# Shaping a nanobody against a PqqD family protein

A glutamate sits between a phenylalanine and a leucine on one helical face of the target, a PqqD family protein from Alphaproteobacteria. This charged residue, its hydrophobic neighbours and a nearby strand formed the site for a nanobody. All structures were computed, and each effect was inferred by comparing modelled interfaces rather than measured.

Target sequence: MTAESNETNGAAPSGKLTISENALLEDMGDEAVILNINNERYYGLDRNGINFWTWLKEEGDVDKALARAVAAYDNVDADTLKKDLGVFVVELNNAGLLTFHEADS

Starting nanobody: DVQLQESGGGSVQAGGSLTLSCTASGLTINIPFMGWYRQAPGKERELIATITDGGSTNYKDSVQGRFIITRDNTGDNTKSTVTLQMNRLKPEDTAVYYCNTSGRFIRTLTWGQGTRVTVSS

Modelled complex:
């Protein structure tokens, strides 16, 4: 039973967001490095993380980024991708790399 | 922003014990991994102990049975303390010890100053 993962991930964000303008990403192909200018910390992403970052940045919306993830990872079920993307968004927030917006309209 | 602060280093005779502490503050949610690393002079930094938000631990063979990592979320979700109890210390444990966090998808690549541990024979 994983009730805590359901409830914890149930707080996973959806909707509009903005990747911080102070988050500078250097894409090196198989990995990327992000600098958060505000706190001078560096973070690493693998290829999957680069994909999630890119889709979130281009879409500005978690649900739309999920749709791109579902299209790209056709061998992974949508519920797993939703949980993974949700965890990724939370990790970006903890690193000070994004801002959530309340639901539009 | 999460802020991490290491403390507890010092000098001790072989066979002695030290307790290192790492306080993560500025939390709004649990951090999945917290861990201790060390770097001896002239050597690469190595991961020696990890603990998850669920309490699962992992240890490098060279410290297994001597070091104990624990995590205390002091009843307030804005703060977490990770402790490394180091027992039966050996001169080869001499190193600068670093605490860091890691997410499932995002690796933290920035290191603090660490806390120095010196073990005299």
């Amino acid at each position: 039973m994983t009730a805590e993962s359901n409830e914890t991930n149930g707080a996973a964000p959806s909707g509009k967001l903005t990747i911080s303008e102070n988050a500078l990403l250097e894409d090196m192909g198989d990995e990327a490095v992000i600098l958060n200018i505000n706190n001078e910390r560096y973070y690493g992403l693998d290829r999957n993380g680069i994909n999630f970052w890119t889709w979130l940045k281009e879409e500005g919306d978690v649900d739309k980024a999920l749709a791109r993830a579902v299209a790209a990872y056709d061998n992974v079920d949508a519920d797993t991708l939703k949980k993974d993307l949700g965890v990724f968004v939370v990790e970006l927030n903890n690193a000070g790399l994004l801002t959530f917006h309340e639901a539009d309209s | 922003d999460v802020q991490l602060q290491e403390s507890g280093g010092g000098s001790v005779q072989a066979g002695g014990s030290l307790t290192l502490s790492c306080t993560a503050s500025g939390l709004t949610i649990n951090i999945p991994f917290m861990g201790w690393y060390r770097q001896a002079p002239g050597k690469e930094r190595e991961l020696i102990a990890t603990i998850t938000d669920g309490g699962s631990t992992n240890y490098k063979d060279s410290v297994q049975g001597r070091f104990i990592i624990t995590r205390d979320n002091t009843g307030d979700n804005t703060k977490s303390t990770v402790t490394l109890q180091m027992n039966r210390l050996k001169p080869e444990d001499t190193a600068v010890y670093y605490c860091n966090t890691s997410g499932r998808f995002i690796r933290t690549l920035t290191w603090g100053q660490g806390t120095r541990v010196t073990v005299s024979s």

Residues are numbered sequentially along each chain, not by an antibody scheme. The glutamate, target E91, initially formed hydrogen bonds with the backbone of CDR3 residues R104, F105 and I106. Further along that loop, R107 and L109 paired backbone to backbone with target G44 and Y42. Every substitution below was made in the nanobody, and each mutant was built from and compared with the current lead, the best design up to that point.

## 1. T108N

T108N seemed to enhance predicted affinity. This CDR3 position only grazed target Y42 and Y43, whether it held threonine or asparagine. Removing a β-branch can change a loop's backbone preferences, but the contacts did not explain the gain. The mutant became the current lead.

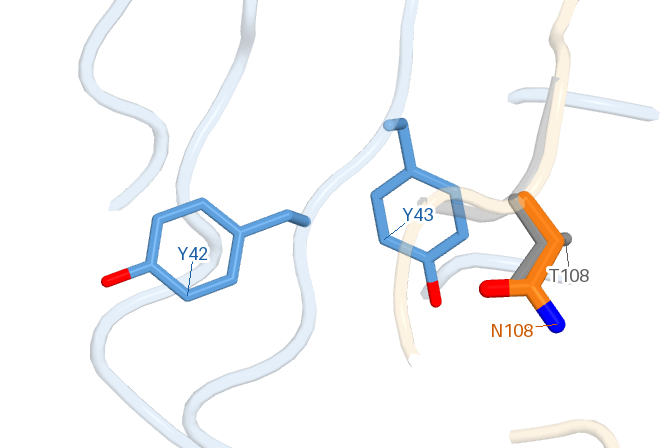
T108N beside target Y42 and Y43, with the old side chain gray, the new one orange and target residues blue. The close-ups each come from a single predicted structure, whose polar contacts are dashed; the discussion ignores those that don't recur across predictions.

## 2. F105W

Bearing F105W, the nanobody was predicted to bind with about the same strength. F105 had rested against target D84, V87 and F88. The larger indole kept these contacts, also packed against target F52 and E91, and formed a hydrogen bond to the backbone of target D84.

Elsewhere, nanobody D1 lost target N39 and nanobody T28 lost its backbone hydrogen bond to target N94. Gains and losses may have cancelled, and phenylalanine was retained.

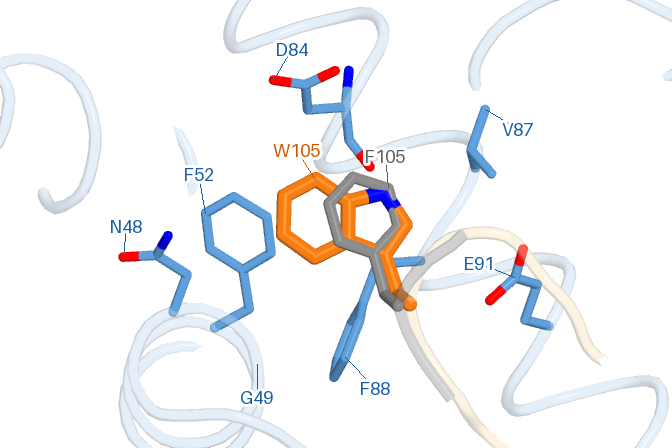
F105W among target F52, D84, V87, F88 and E91.

## 3. G103Y+R104K

Relative to the current lead, G103Y+R104K probably bound far better, according to the model. Glycine, having no side chain, had scarcely reached target E91, whereas Y103 lay against E91, N94 and A95. K104 kept the backbone hydrogen bond to E91 that arginine had made.

The nanobody also shifted. Its P32, F33 and N100 engaged target N94, N6 and R41, respectively, while D1, V2 and T28 gave up hydrogen bonds. A ring covering unused helix surface was a plausible cause, although the paired substitutions could not be credited separately. Both were carried forward.

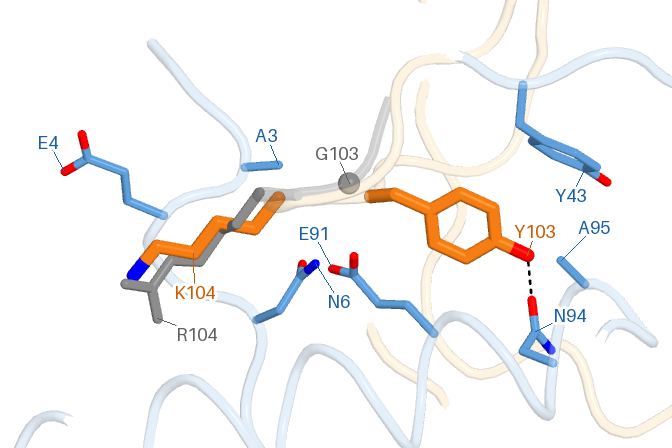
G103Y+R104K with target Y43, E91, N94 and A95.

## 4. N100D

N100D brought a large loss in predicted affinity. N100, in CDR3, had formed a hydrogen bond with target R41. Aspartate might have been expected to form a salt bridge there, yet it made no stable target contact.

The pose moved, separating nanobody Y103 from target A95 and undoing the packing of nanobody P32 and F33. Complementary charge was evidently not enough, and asparagine stayed.

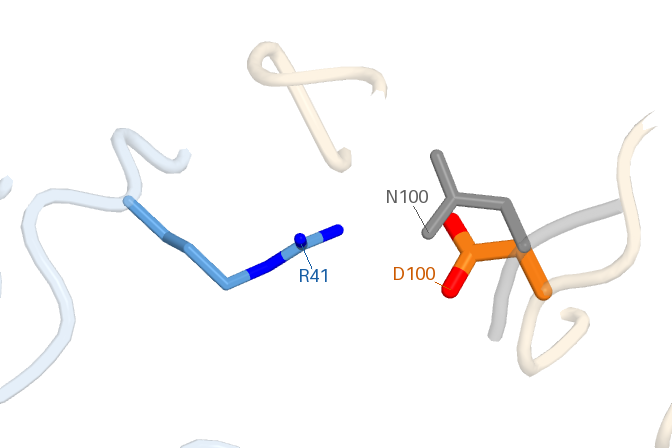
N100D near target R41.

## 5. Y103I

Y103I was expected to weaken the complex greatly. Tyrosine had spanned target E91, N94 and A95, but the isoleucine mutant could not be placed reliably on the target. A shorter, branched side chain probably could not cover the same surface as a flat ring. The substitution was discarded.

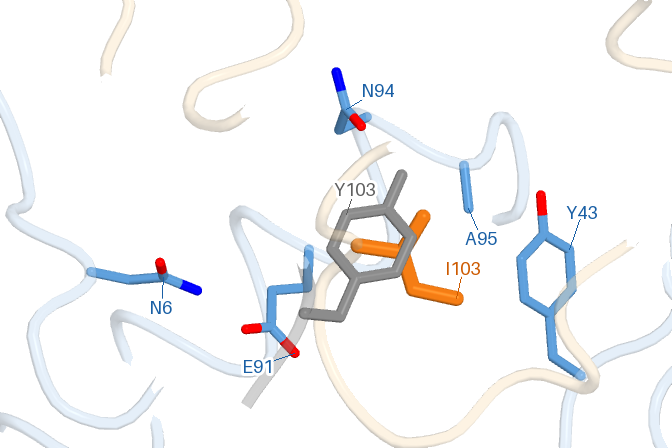
Y103I laid onto the earlier pose, with target Y43, E91, N94 and A95.

## 6. I31L+Y103Q

Once I31L+Y103Q was in the sequence, predicted affinity was far lower. I31, in CDR1, had only brushed target N94, while Y103 had packed along the helix. No dependable binding geometry emerged for the mutant. Glutamine offered polarity without a ring, which may have been the problem, but I31L could also have contributed. Neither was kept.

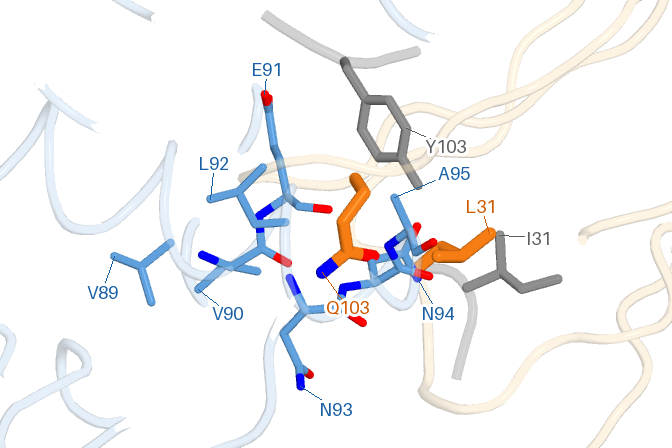
I31L+Y103Q laid onto the earlier pose, with target E91, N94 and A95.

## 7. F105I+T110K

F105I+T110K seemed to diminish predicted affinity sharply, leaving the pose uncertain. F105 had covered target D84, V87, F88 and E91. T110, also in CDR3, had packed against target R41 and formed hydrogen bonds with R41 and the Y42 backbone.

Isoleucine removed an aromatic face, and lysine put a positive charge where threonine had met an arginine. Either could have been costly, and both were dropped.

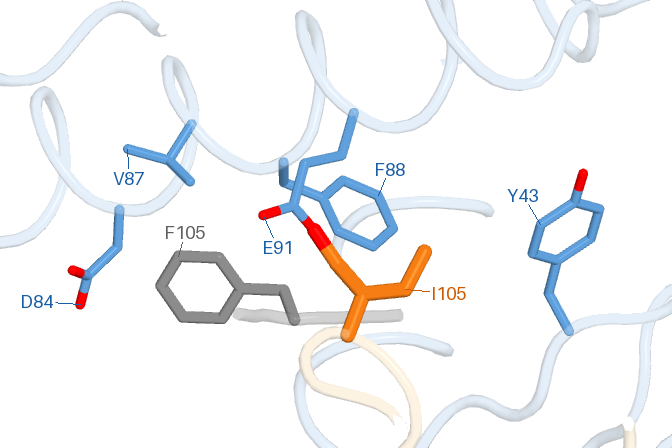
F105I with target D84, V87, F88 and E91.

## 8. S102F+I106V

Bearing S102F+I106V, the nanobody was predicted to bind much less strongly. S102, in CDR3, had lain at the fringe of target A3 and N6. I106 had sat among target Y43, L45, F88 and E91, between strand and helix.

Valine may have underfilled this largely hydrophobic pocket, or phenylalanine may have crowded the loop. Without a reliable pose, neither idea could be checked. The current lead stood.

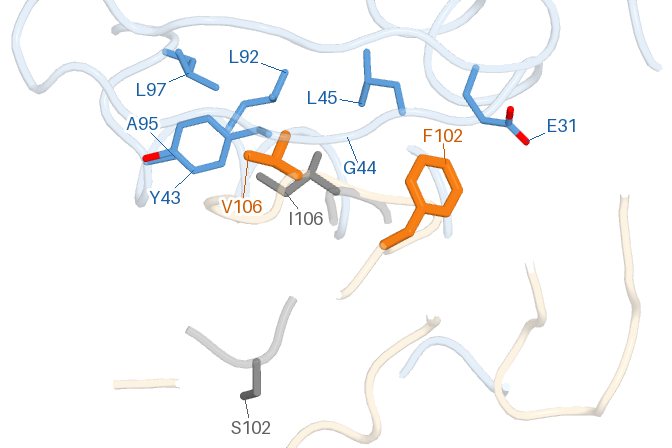
S102F+I106V with target Y43, G44, L45 and L92.

## 9. Y59M+L109V

Relative to the current lead, Y59M+L109V probably bound far worse, and the model found no convincing placement. Y59, in CDR2, had made only marginal contact with target M1. L109 had packed against target V33, Y42, Y43 and G44 while pairing with the Y42 backbone. Valine's shorter reach was the more obvious suspect, though it was not tested alone. The pair was rejected.

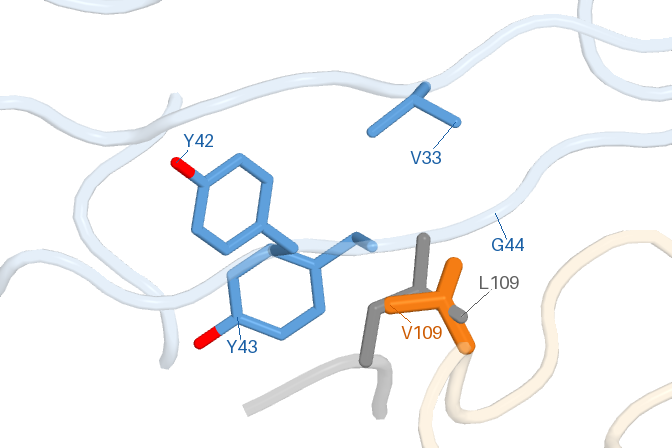
L109V with target V33, Y42, Y43 and G44.

## 10. T50W+Y103R

T50W+Y103R gave a large loss in predicted affinity. T50, in CDR2, had skimmed target S5, and tryptophan found no lasting contact. R103 packed against target E91 and formed a salt bridge with it, but lacked tyrosine's contacts with N94 and A95.

In the shifted pose, nanobody D1 gained a salt bridge to target R41, while nanobody N100 lost its hydrogen bond there. The new ion pairs apparently did not repay what was lost, and neither substitution was retained.

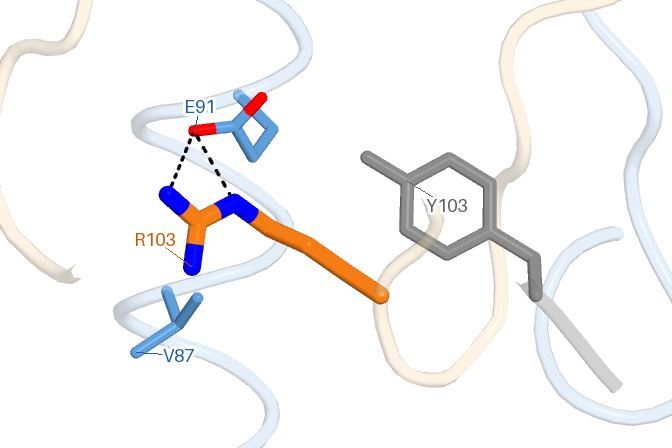
Y103R with target V87 and E91, the old nanobody laid onto the new pose.

## 11. P32Y+T52D

P32Y+T52D was expected to strengthen the complex. In CDR1, tyrosine packed against target N94, as proline had. In CDR2, position 52 had no consistent target contact before or after.

Tyrosine offers a broader surface and a freer backbone than proline, but the contacts did not reveal which substitution helped or why. This mutant became the current lead.

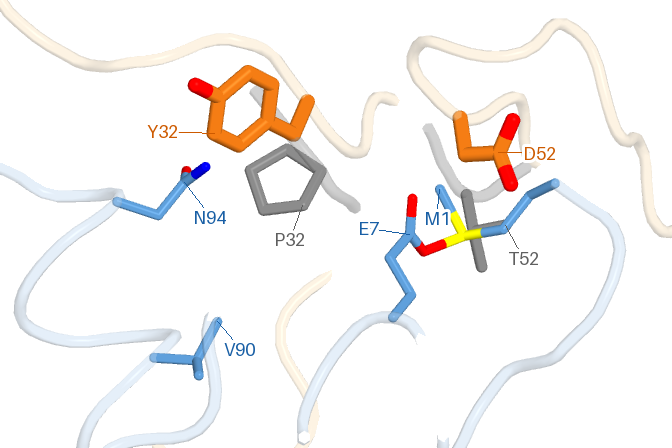
P32Y+T52D with target M1, E7, V90 and N94.

## 12. G54V+S56A

Once G54V+S56A was in the sequence, predicted affinity was about the same. Neither CDR2 position engaged the target steadily in either design, so the added hydrophobic character presumably had nothing to pack against. The current lead was unchanged.

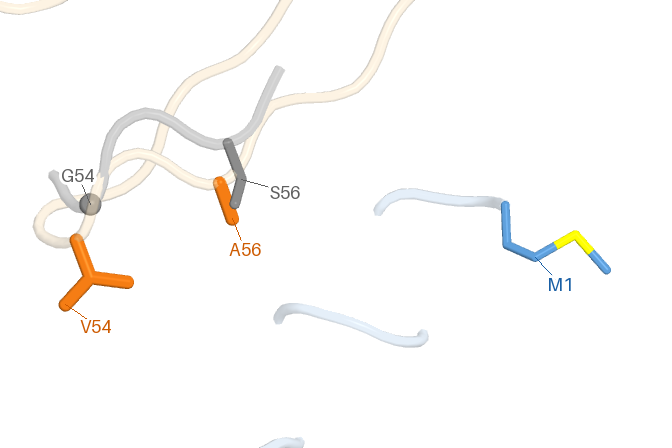
G54V+S56A with target M1.

## 13. Y103L

Y103L seemed to diminish predicted affinity severely. In the current lead, Y103 packed against target Y43, E91, N94 and A95 and formed a hydrogen bond with N94. Leucine kept only the E91 packing.

The pose shifted, giving nanobody K104 a salt bridge to target D84 but breaking the bond from nanobody N100 to target R41. As with isoleucine, hydrophobicity alone appeared unable to replace tyrosine's reach and polar tip. Tyrosine stayed.

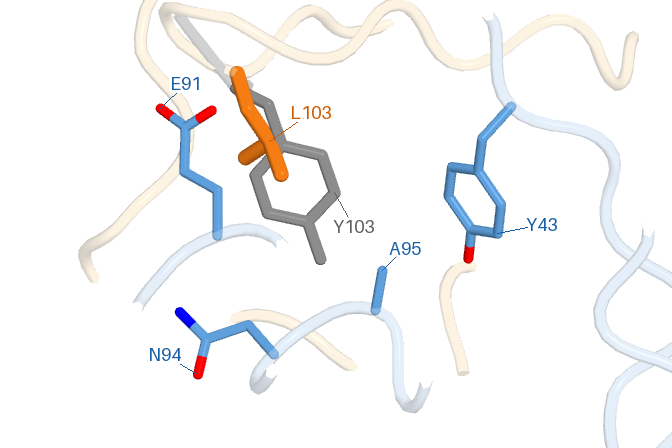
Y103L with target Y43, E91, N94 and A95.

## 14. D53W+R107Q

Bearing D53W+R107Q, the nanobody was predicted to bind far less strongly and had no trustworthy pose. D53, in CDR2, had made no regular target contact. R107 had formed a salt bridge with target E31, besides packing and pairing with target G44.

Neutral glutamine could in principle keep the backbone pairing but not the salt bridge. That loss was a reasonable explanation, although the bulky tryptophan could not be cleared. Both were discarded.

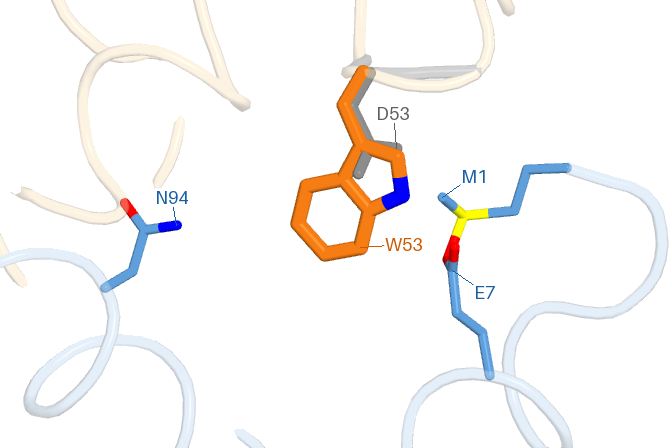
D53W laid onto the earlier pose, with target M1, E7 and N94.

## 15. I29F+I106F

Relative to the current lead, I29F+I106F probably bound far worse in the model. I29, in CDR1, had touched target A95, a contact that phenylalanine lost. F106 retained isoleucine's packing partners and added target L92 and A95, but lost the backbone hydrogen bond to E91.

As the pose shifted, nanobody Y103 parted from target N94 and A95. The larger ring at 106 may have displaced the loop, though I29F could have shared responsibility. Neither was adopted.

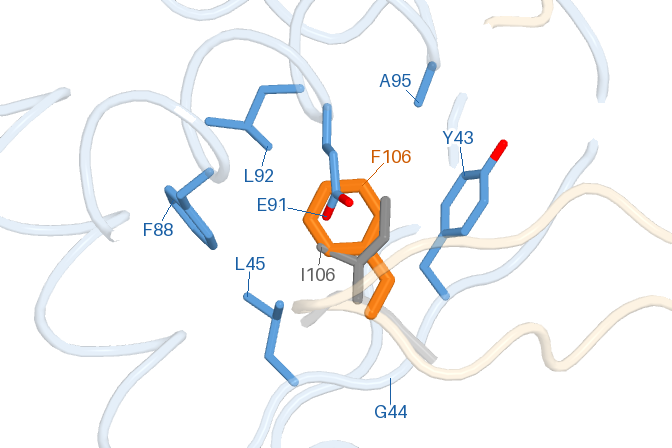
I106F among target Y43, L45, F88, E91, L92 and A95.

## 16. Y103L+I106L

Y103L+I106L produced a large loss in predicted affinity. L103 again packed only against target E91. L106 kept target Y43 and E91 but exchanged L45 and F88 for L92 and L97, and the shifted pose lacked the hydrogen bond from nanobody N100 to target R41.

Because Y103L alone had been very damaging, this mutant showed only that I106L did not rescue it. The current lead was retained.

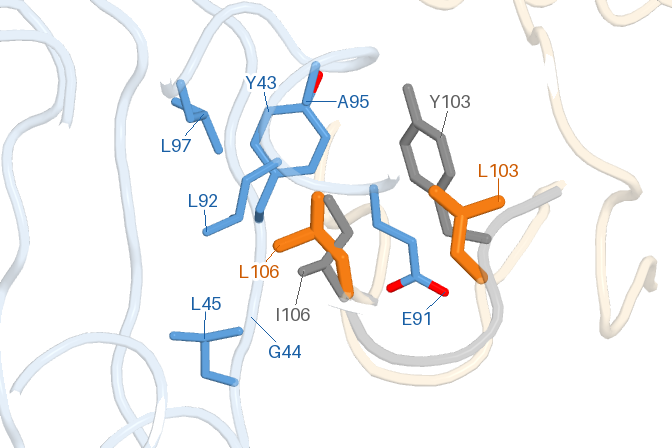
Y103L+I106L with target Y43, L45, E91, L92 and L97.

## The resulting design

Mutant 11 was the best design overall, carrying P32Y+T52D+G103Y+R104K+T108N. Its interface was modelled with confidence, and it was predicted to bind far better than the starting nanobody.

Final nanobody: DVQLQESGGGSVQAGGSLTLSCTASGLTINIYFMGWYRQAPGKERELIATIDDGGSTNYKDSVQGRFIITRDNTGDNTKSTVTLQMNRLKPEDTAVYYCNTSYKFIRNLTWGQGTRVTVSS

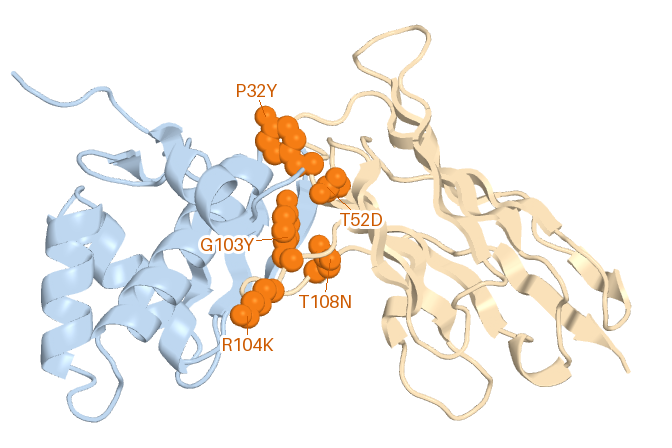
The final complex, with the target pale blue, the nanobody pale orange and side chains that differ from the start as orange spheres.

## What the target favored

The predictions favored a CDR3 that bridged helix and strand, with the backbone of residues 104 to 106 bonded to target E91 and that of 107 and 109 paired with target G44 and Y42. The clearest side-chain preferences were tyrosine at 103, spanning target Y43, E91, N94 and A95, and neutral asparagine at 100, facing target R41. Either phenylalanine or tryptophan suited 105, over target V87 and F88. Asparagine was preferred to threonine at 108 for reasons that remained unclear.

Evidence from paired substitutions was less decisive. It supported keeping isoleucine at 106 in the hydrophobic pocket, arginine at 107 opposite target E31, leucine at 109 against target V33, and threonine at 110 beside target R41. Y32 and D52 were favored as a pair, while CDR2 positions 54 and 56 tolerated change without benefit.

The predictions argued against aliphatic replacements for Y103, aspartate at 100, and new salt bridges or extra bulk obtained at the expense of the existing fit along the target helix.